Nanobody design against a DUF7674 protein

The target is a DUF7674 domain-containing protein from Sphingobacteriaceae, and the sequence used may be one domain of it. The site is mostly helical, with some loop, and mixes hydrophobic, polar and charged side chains.

Target sequence: METKVIKTIREWLPQVIHEQICDDYTALQSLAGYFLQHIHGDEDQQAMAIEAAQIVNILYLNGKLHDKNAIENEFLSIIANEETPKSLKKHLAFFPKELRQVYLKTIIEN

Starting nanobody: QVQLVESGGGLVQAGGSLRLSCAASGFTFPTYFTYWYRQAPGKEREWVAAIISSSGKTEYADSVKGRFTISRDNAKNTVYLQMNSLKPEDTAVYYCYVTSLGDYWGQGTQVTVSA

The two are predicted to dock like this:
């Protein structure tokens, strides 16, 4: 049984959804790992990180409160925990405007 | 320099169709997303549809699924929003938004759907 979050990630980035992923939390954690893996690479890898951030933005825009909380806790918080002063400016540039505001709030509250 | 030129807005009766265009130039990054947003008078801006340049994958807001189709002509660097079965509640200024390493907005094009 697939949730909307898992279905969307599978459709857009199937490589992120491994066989054992069966809930939104682990799917979003996997997507955060994918973002972090690619964000510091070459232009093609950065495009992969941008795609992950855009998928999350679309899920956030369409999501109910539960979906928004899951994204904040399982995607944005994971990325925020890996931030340094040097990486923050780059990561912000890769986030769409709406998600960027949510991310900045997440960093402040960490 | 990135430029976004929107066109295709206008006045249409309920049940009718319009096609919006967003012509983009100046992008050299291999992947970017084009979003359509809209804003009705006195309401917050809302997302309508998105398309990714590299794969052509699309997603829609629930309010427009089955009526609107976003598409792309890569040769012309142009994204389209085909709007069918238009309703008065679709009346808004429609904005093209392109993002990659930066945020780029068009000027907007008015769509008015009369009862």

Residues are numbered sequentially along each chain, without an antibody numbering scheme. All structures here are predictions, and the effect of each change is inferred from them rather than measured. Each design is made from, and compared with, the best one so far, called the parent sequence. Changes always refer to the binder.

The first design changes glutamate 59 to leucine, threonine 99 to glutamine and leucine 101 to methionine, which is predicted to impair binding. In the parent, binder Glu59 lies against target Ile58, Thr99 grazes target Gln54 and Pro96, and Leu101 rests on target Phe94. The variant cannot be placed reliably, so the cause is unclear.

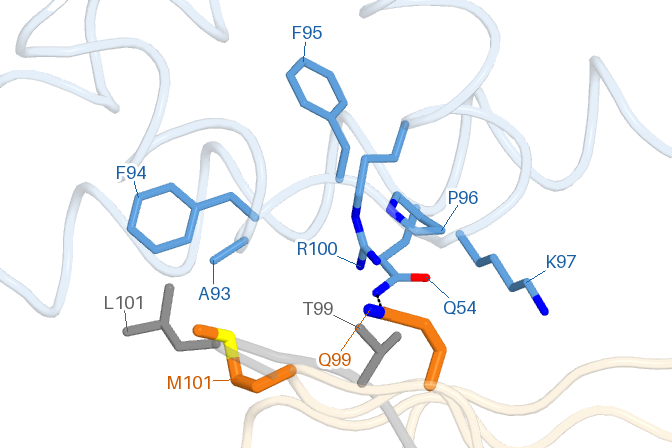
Threonine 99 to glutamine and leucine 101 to methionine near target Gln54, Phe94 and Pro96, with old side chains gray, new ones orange and target residues blue. In every panel, a dashed line is a polar contact in that particular model; the description keeps to bonds found in a majority of the models.

Changing tyrosine 97 to glutamate and threonine 99 to glycine makes the modelled interaction weaker. Binder Tyr97, in CDR3, hydrogen-bonds to the backbone of target Lys97. Glutamate normally cannot donate such a bond, and glycine may loosen the loop, but the model gives no dependable complex to check.

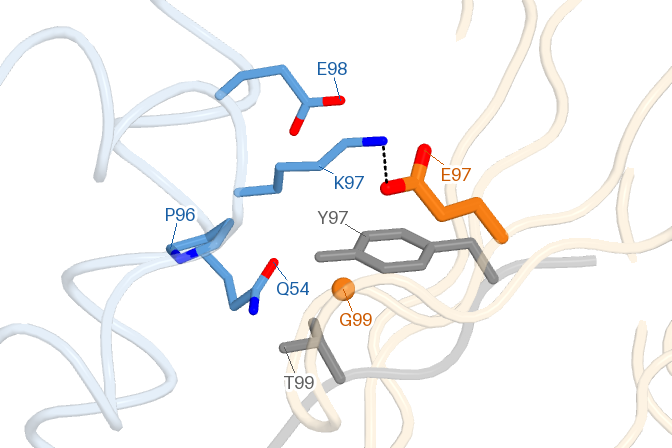
Tyrosine 97 to glutamate and threonine 99 to glycine, with target Gln54, Pro96, Lys97 and Glu98.

In CDR1, phenylalanine 29 to isoleucine with phenylalanine 33 to isoleucine is predicted to be very harmful. The parent's Phe29 touches target Glu43, Ala47 and Ile50, while Phe33 spans target Trp12, Glu51, Gln54 and Ile58. Removing both rings plausibly costs too much contact surface, though the variant's position is uncertain.

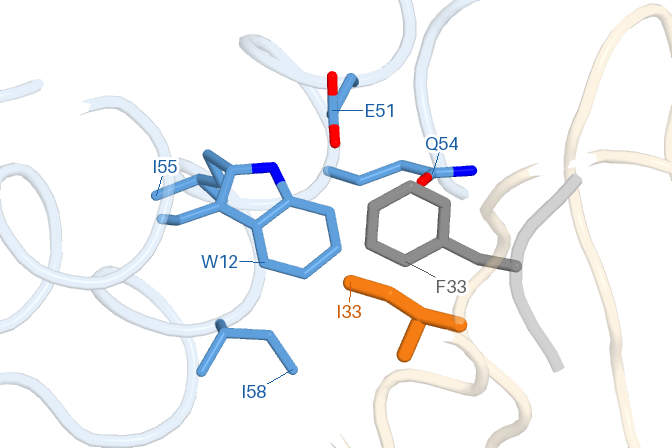
Phenylalanine 33 to isoleucine, with target Trp12, Glu51, Gln54 and Ile58.

With lysine 57 to glycine, leucine 101 to isoleucine and glycine 102 to aspartate, the modelled interaction gets weaker. Binder Lys57 lies along target Glu11 and Trp12 and bonds to the Glu11 backbone, which a glycine has no side chain to do. The CDR3 changes fall beside target Ala93 and Phe94. No trustworthy arrangement emerges, and the effects cannot be separated.

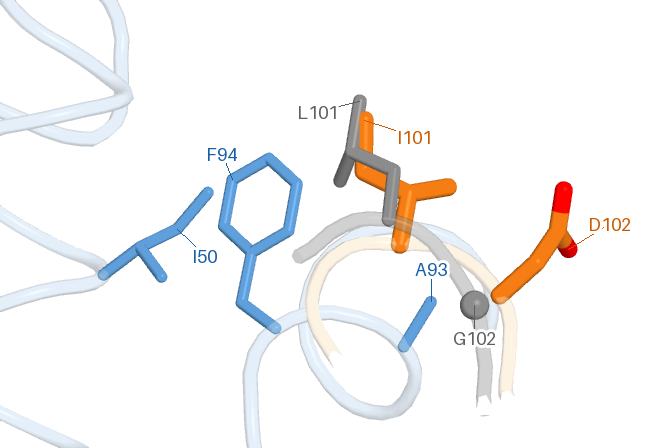
Leucine 101 to isoleucine and glycine 102 to aspartate, with target Ile50, Ala93 and Phe94.

Serine 53 to alanine with threonine 99 to asparagine is predicted to improve binding. Binder position 53 makes no lasting contact either way. Where threonine only brushed the target, Asn99 hydrogen-bonds to target Gln54 and the backbone of Ala93 and Phe95, and lies against Pro96. An amide suits exposed backbone because it both donates and accepts hydrogen bonds, although its effect is not isolated here. Both changes enter the parent sequence.

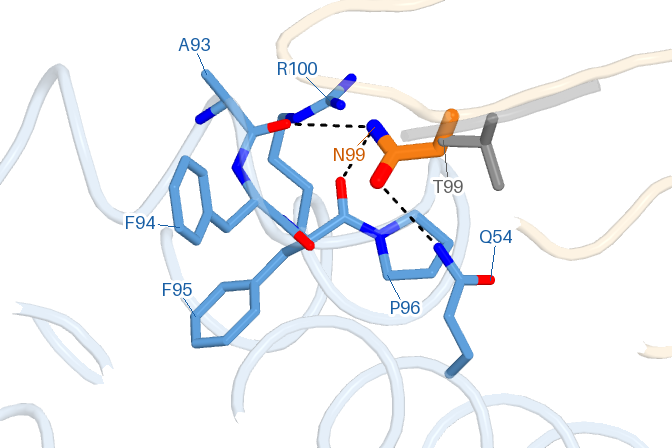
Threonine 99 to asparagine, with target Gln54, Ala93, Phe95 and Pro96.

Changing isoleucine 52 to serine, in CDR2, makes the modelled interaction stronger. Both side chains touch target Trp12, and binder Leu101 now also reaches target Ile50. The binder may settle slightly differently, but the local contacts do not explain the gain. Ser52 is carried forward.

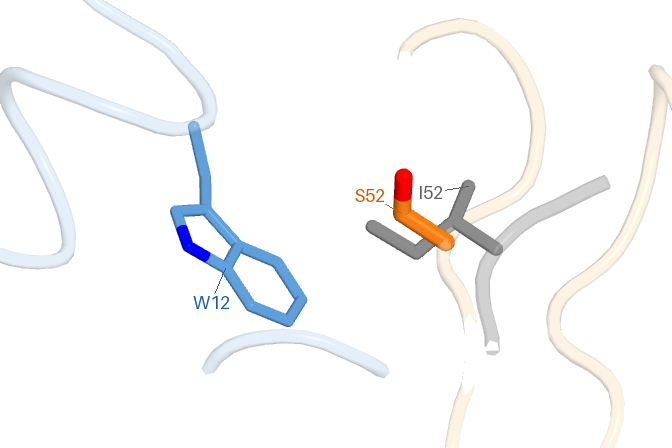
Isoleucine 52 to serine beside target Trp12.

The next design changes glutamate 59 to lysine, tyrosine 97 to methionine and aspartate 103 to serine, and is predicted to impair binding severely. In the parent, binder Glu59 touches target Trp12 and Ile58 and hydrogen-bonds to Asn62, Tyr97 bonds to the target backbone, and Asp103 forms a salt bridge with target Arg100. Giving up these polar groups together may be why no convincing complex forms.

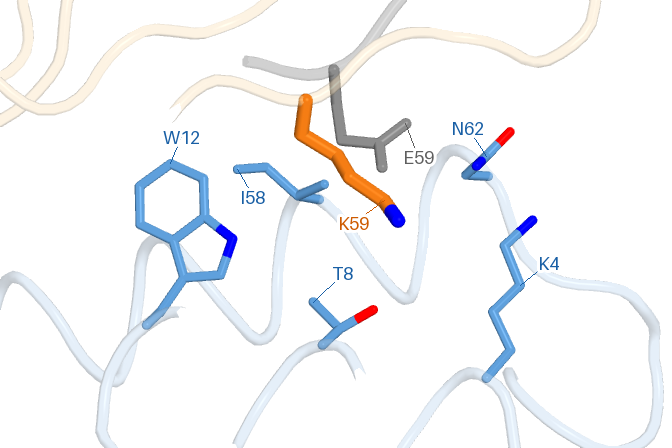
Glutamate 59 to lysine, with target Lys4, Trp12, Ile58 and Asn62.

Phenylalanine 33 to isoleucine on its own is predicted to be harmful. Isoleucine keeps target Trp12, Gln54 and Ile58 and adds a backbone hydrogen bond to Gln54, but loses Glu51 and Ile55. Nearby, binder Tyr35 no longer rests against target Gln54 and Ile58. The shorter, branched side chain seems to fill this space less well than the ring.

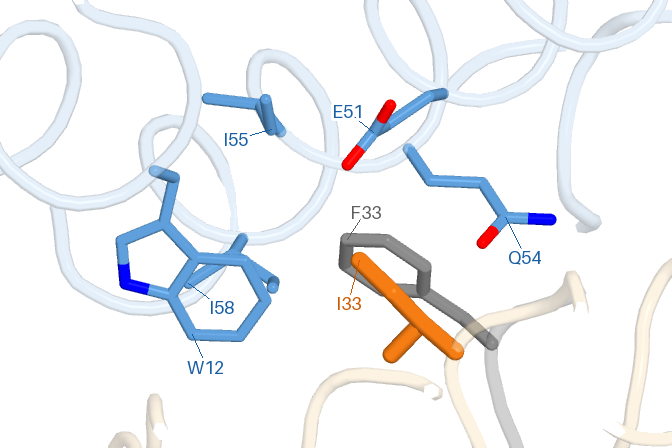
Phenylalanine 33 to isoleucine among target Trp12, Glu51, Gln54, Ile55 and Ile58.

Combining phenylalanine 33 to lysine, alanine 50 to isoleucine, glutamate 59 to tyrosine and aspartate 103 to glutamine makes the modelled interaction much weaker. The changes put a charge where a ring met hydrophobic surface, add bulk beside target Ile58 and remove the charge paired with target Arg100. Any of these could matter, and the variant has no reliable placement.

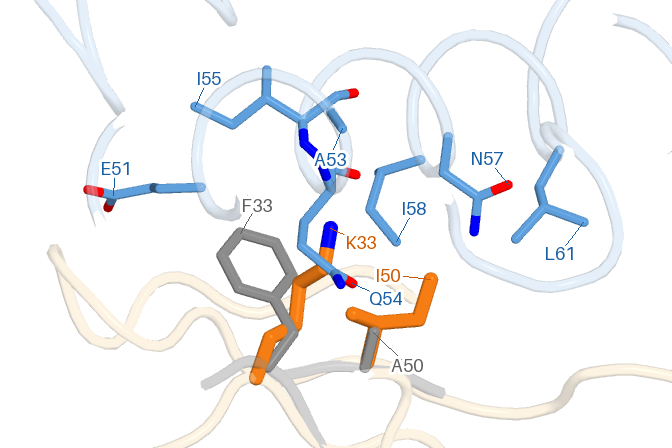
Phenylalanine 33 to lysine and alanine 50 to isoleucine, laid onto the parent's pose near target Gln54, Ile55, Ile58 and Leu61.

Lysine 57 to glutamine is predicted to be harmless, with no clear gain. Glutamine stays against target Trp12 but loses Glu11, which suggests that a positive charge is not needed here. The parent sequence stays as it is.

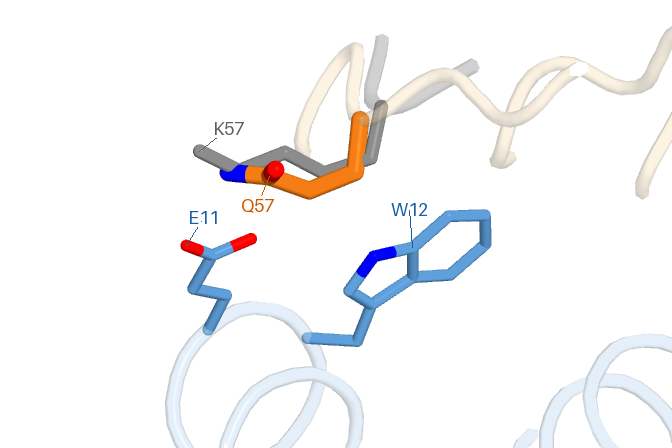
Lysine 57 to glutamine, with target Glu11 and Trp12.

When phenylalanine 29 to serine accompanies phenylalanine 33 to isoleucine, the modelled interaction gets weaker. Binder position 29 has no stable contact in this parent or in the variant. Ile33 holds target Trp12 and Gln54 but gives up Glu51, Ile55 and Ile58, in line with the loss seen for that change alone.

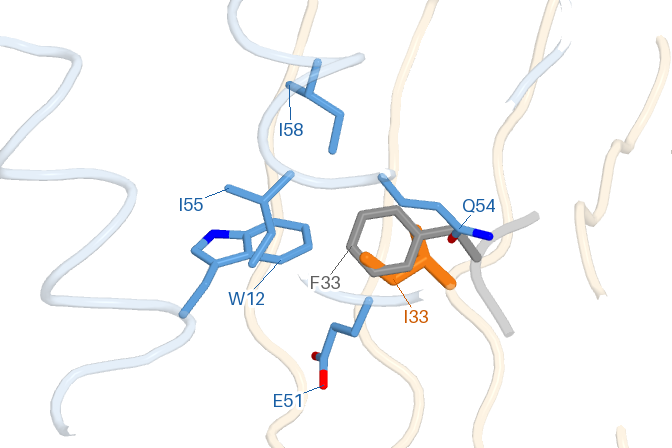
Phenylalanine 33 to isoleucine, shown with target Trp12, Gln54, Ile55 and Ile58.

Phenylalanine 33 to isoleucine with asparagine 99 to leucine is predicted to be very harmful. Leu99 trades the amide's hydrogen bonds for packing against target Ile50, Gln54, Phe95 and Pro96, while Ile33 again covers less than the ring. Binder Tyr35 loses its bonds to target Gln54 and Asn57, and Tyr97 its bond to the target backbone. The polar losses may together outweigh the new packing.

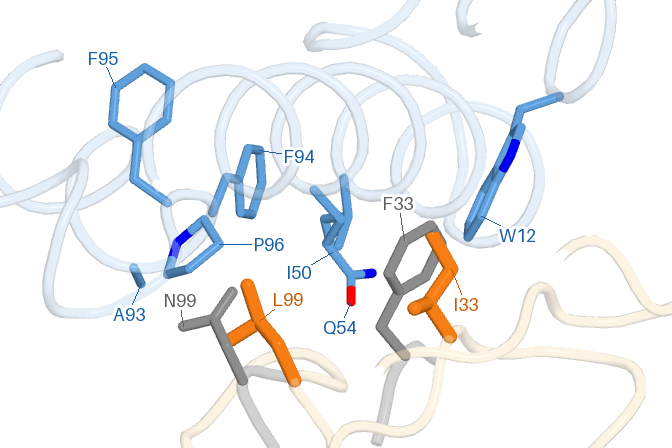
Asparagine 99 to leucine and phenylalanine 33 to isoleucine, with target Trp12, Ile50, Gln54, Phe95 and Pro96.

After tyrosine 97 to lysine, the modelled interaction is much weaker. The lysine forms a salt bridge with target Glu98 in place of the bond to the backbone of target Lys97. Binder Asn99 also loses its backbone bond to target Gln54 and its bond to Ala93. The tyrosine may help position CDR3, a role the charge pair does not appear to replace.

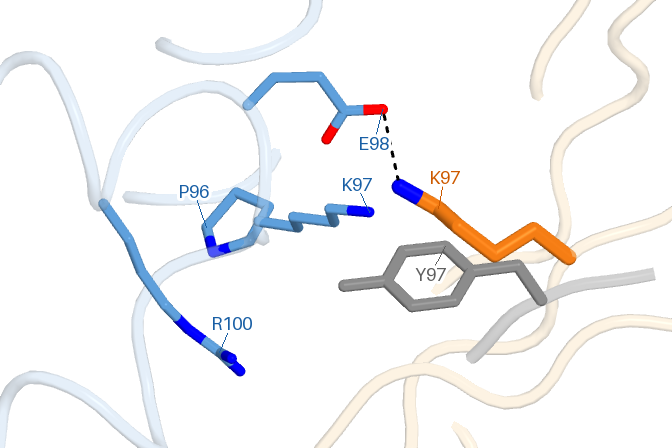
Tyrosine 97 to lysine, with target Pro96, Lys97, Glu98 and Arg100.

Serine 52 to methionine leaves predicted binding about the same. Methionine touches target Trp12 and extends to Glu51, but binder Phe33 loses Glu51 and Tyr35 loses its hold on target Gln54. Gains and losses seem to cancel, and the parent keeps serine.

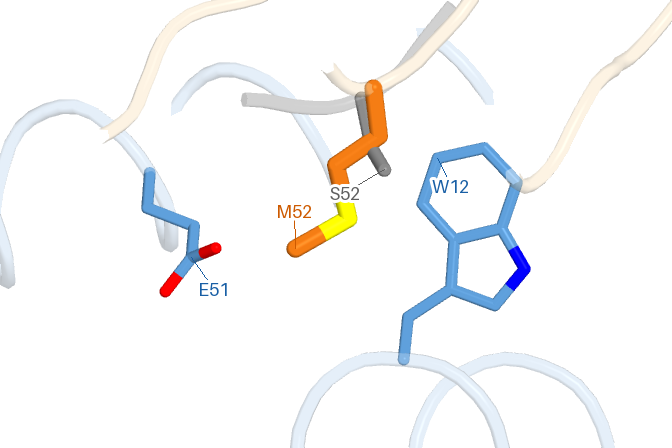
Serine 52 to methionine, with target Trp12 and Glu51.

Together, phenylalanine 29 to serine, lysine 57 to glutamine and asparagine 99 to leucine are predicted to be helpful. Binder Ser29 stays off the target, and Gln57 touches target Glu11 and Trp12 as lysine did. Leu99 again replaces hydrogen bonds with packing against target Ile50, Gln54, Phe95 and Pro96, a largely nonpolar patch. This time Phe33 is present and the tyrosines keep their hydrogen bonds, which may explain the contrast with the earlier Leu99 design. All three changes join the parent sequence.

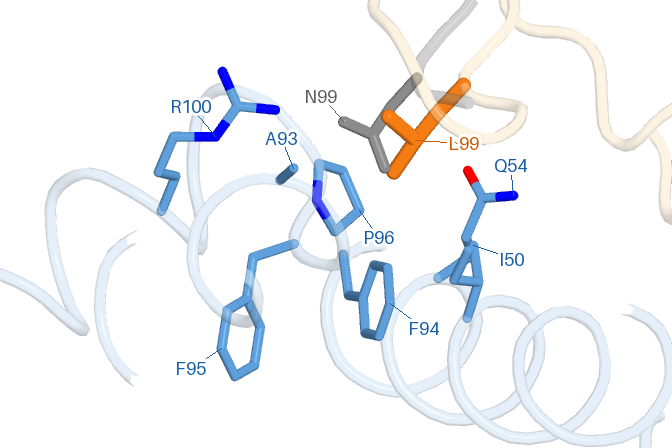
Asparagine 99 to leucine, with target Ile50, Gln54, Phe95 and Pro96.

Changing threonine 31 to isoleucine, threonine 34 to methionine and serine 54 to arginine is predicted to impair binding greatly. Neither threonine has a persistent target contact, while binder Ser54 hydrogen-bonds to target Glu51. Arginine could in principle pair with that glutamate, but the model cannot place the variant with confidence, and the old contacts do not explain why.

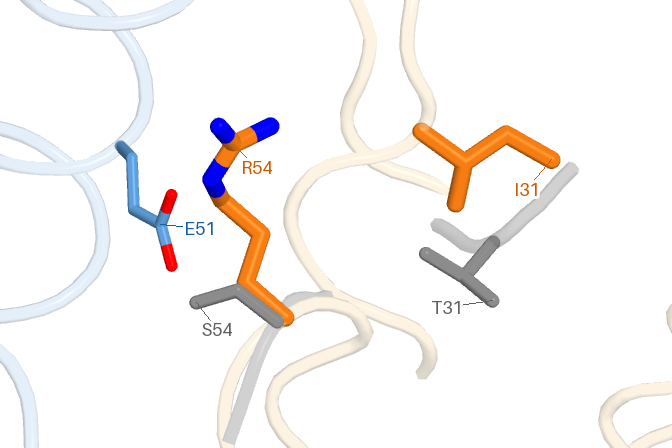
Serine 54 to arginine and threonine 31 to isoleucine, laid onto the parent's pose near target Glu51.

On the current parent, phenylalanine 33 to isoleucine alone makes the modelled interaction much weaker. Both side chains touch target Trp12, Gln54 and Ile58, so the differences lie elsewhere. Binder Trp47 leaves target Ile58, Ser54 loses its bond to target Glu51, and Tyr97 loses its bond to the target backbone. The ring may help seat the surrounding residues.

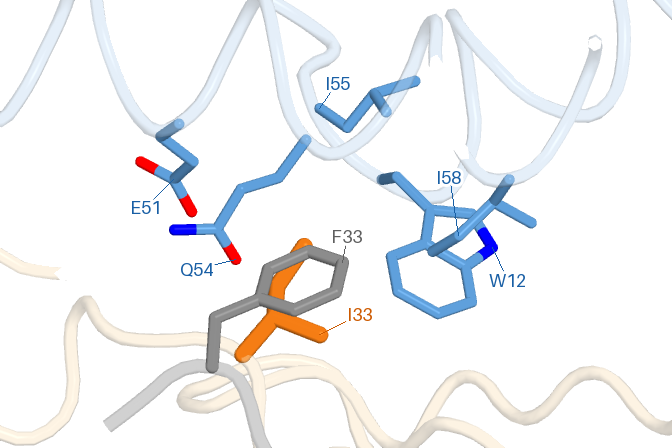
Phenylalanine 33 to isoleucine beside target Trp12, Gln54 and Ile58.

Leucine 101 to asparagine is predicted to be harmless, though no better. Binder Leu101 touches target Glu43, Ile50 and Phe94, whereas asparagine makes no consistent contact. That packing apparently contributes little, and the parent sequence is unchanged.

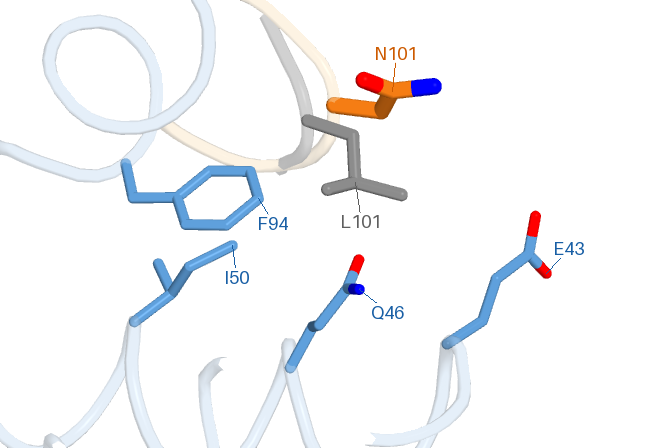
Leucine 101 to asparagine, with target Glu43, Ile50 and Phe94.

Combining threonine 31 to isoleucine, phenylalanine 33 to isoleucine, threonine 34 to methionine and serine 54 to arginine is predicted to improve binding. Binder Arg54 forms a salt bridge with target Glu51, and Tyr32 now lies against target Ala47, Met48 and Glu51. Ile33 keeps target Trp12 and Gln54, while Ile31 and Met34 make no lasting contact. The gain comes despite Tyr35 losing its bond to target Asn57 and Tyr97 its bond to the target backbone. Ile33 alone and the other three changes together were each very harmful in the predictions, so they appear to depend on one another, perhaps because the smaller residue lets CDR1 rearrange. All four are kept.

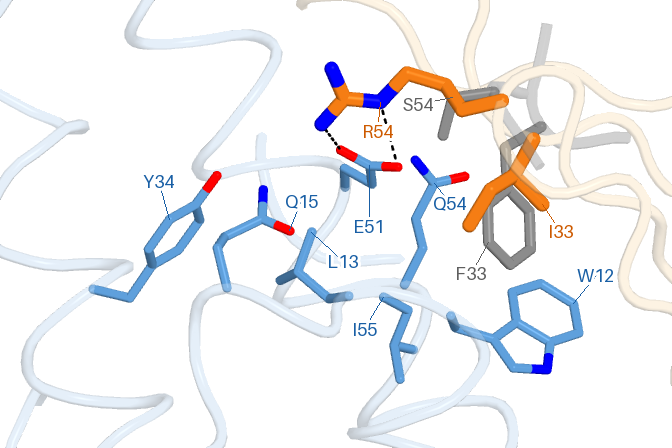
Phenylalanine 33 to isoleucine and serine 54 to arginine, with target Trp12, Glu51, Gln54 and Ile55.

This design is the best overall, with a confidently modelled interface and far stronger predicted binding than the starting nanobody.

Final nanobody: QVQLVESGGGLVQAGGSLRLSCAASGFTSPIYIMYWYRQAPGKEREWVAAISARSGQTEYADSVKGRFTISRDNAKNTVYLQMNSLKPEDTAVYYCYVLSLGDYWGQGTQVTVSA

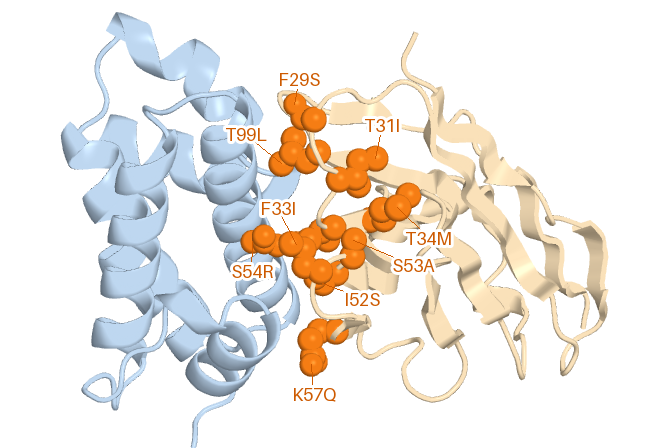
The whole final complex, with the target pale blue, the binder pale orange and side chains that differ from the start as orange spheres.

The predictions favor a binder that covers target Trp12, Gln54 and Ile58 and reaches the loop at Phe95 and Pro96. Binder position 33 needs a hydrophobic side chain: phenylalanine in most settings, and isoleucine only alongside Ile31, Met34 and Arg54, where Tyr32 adds packing and the arginine pairs with target Glu51. Position 99 can take asparagine for hydrogen bonds or leucine for packing, depending on the other residues. Binder Tyr35, Tyr37 and Trp47, never varied, provide aromatic contacts with target Gln54, Glu98 and the Ile58 to Asn62 stretch, respectively.

The models also favor keeping tyrosine at binder position 97, even though its hydrogen bond is absent at the end, since every replacement design fares worse. Acidic residues at 59 and 103, facing target Asn62 and Arg100, look worth keeping, though they were only changed in combinations. There is more freedom at 52 (serine or methionine), 57 (lysine or glutamine) and 101 (leucine or asparagine). The predictions argue against shrinking Phe33 in isolation, trading Tyr97 for a charged residue, and stripping several polar contacts at once.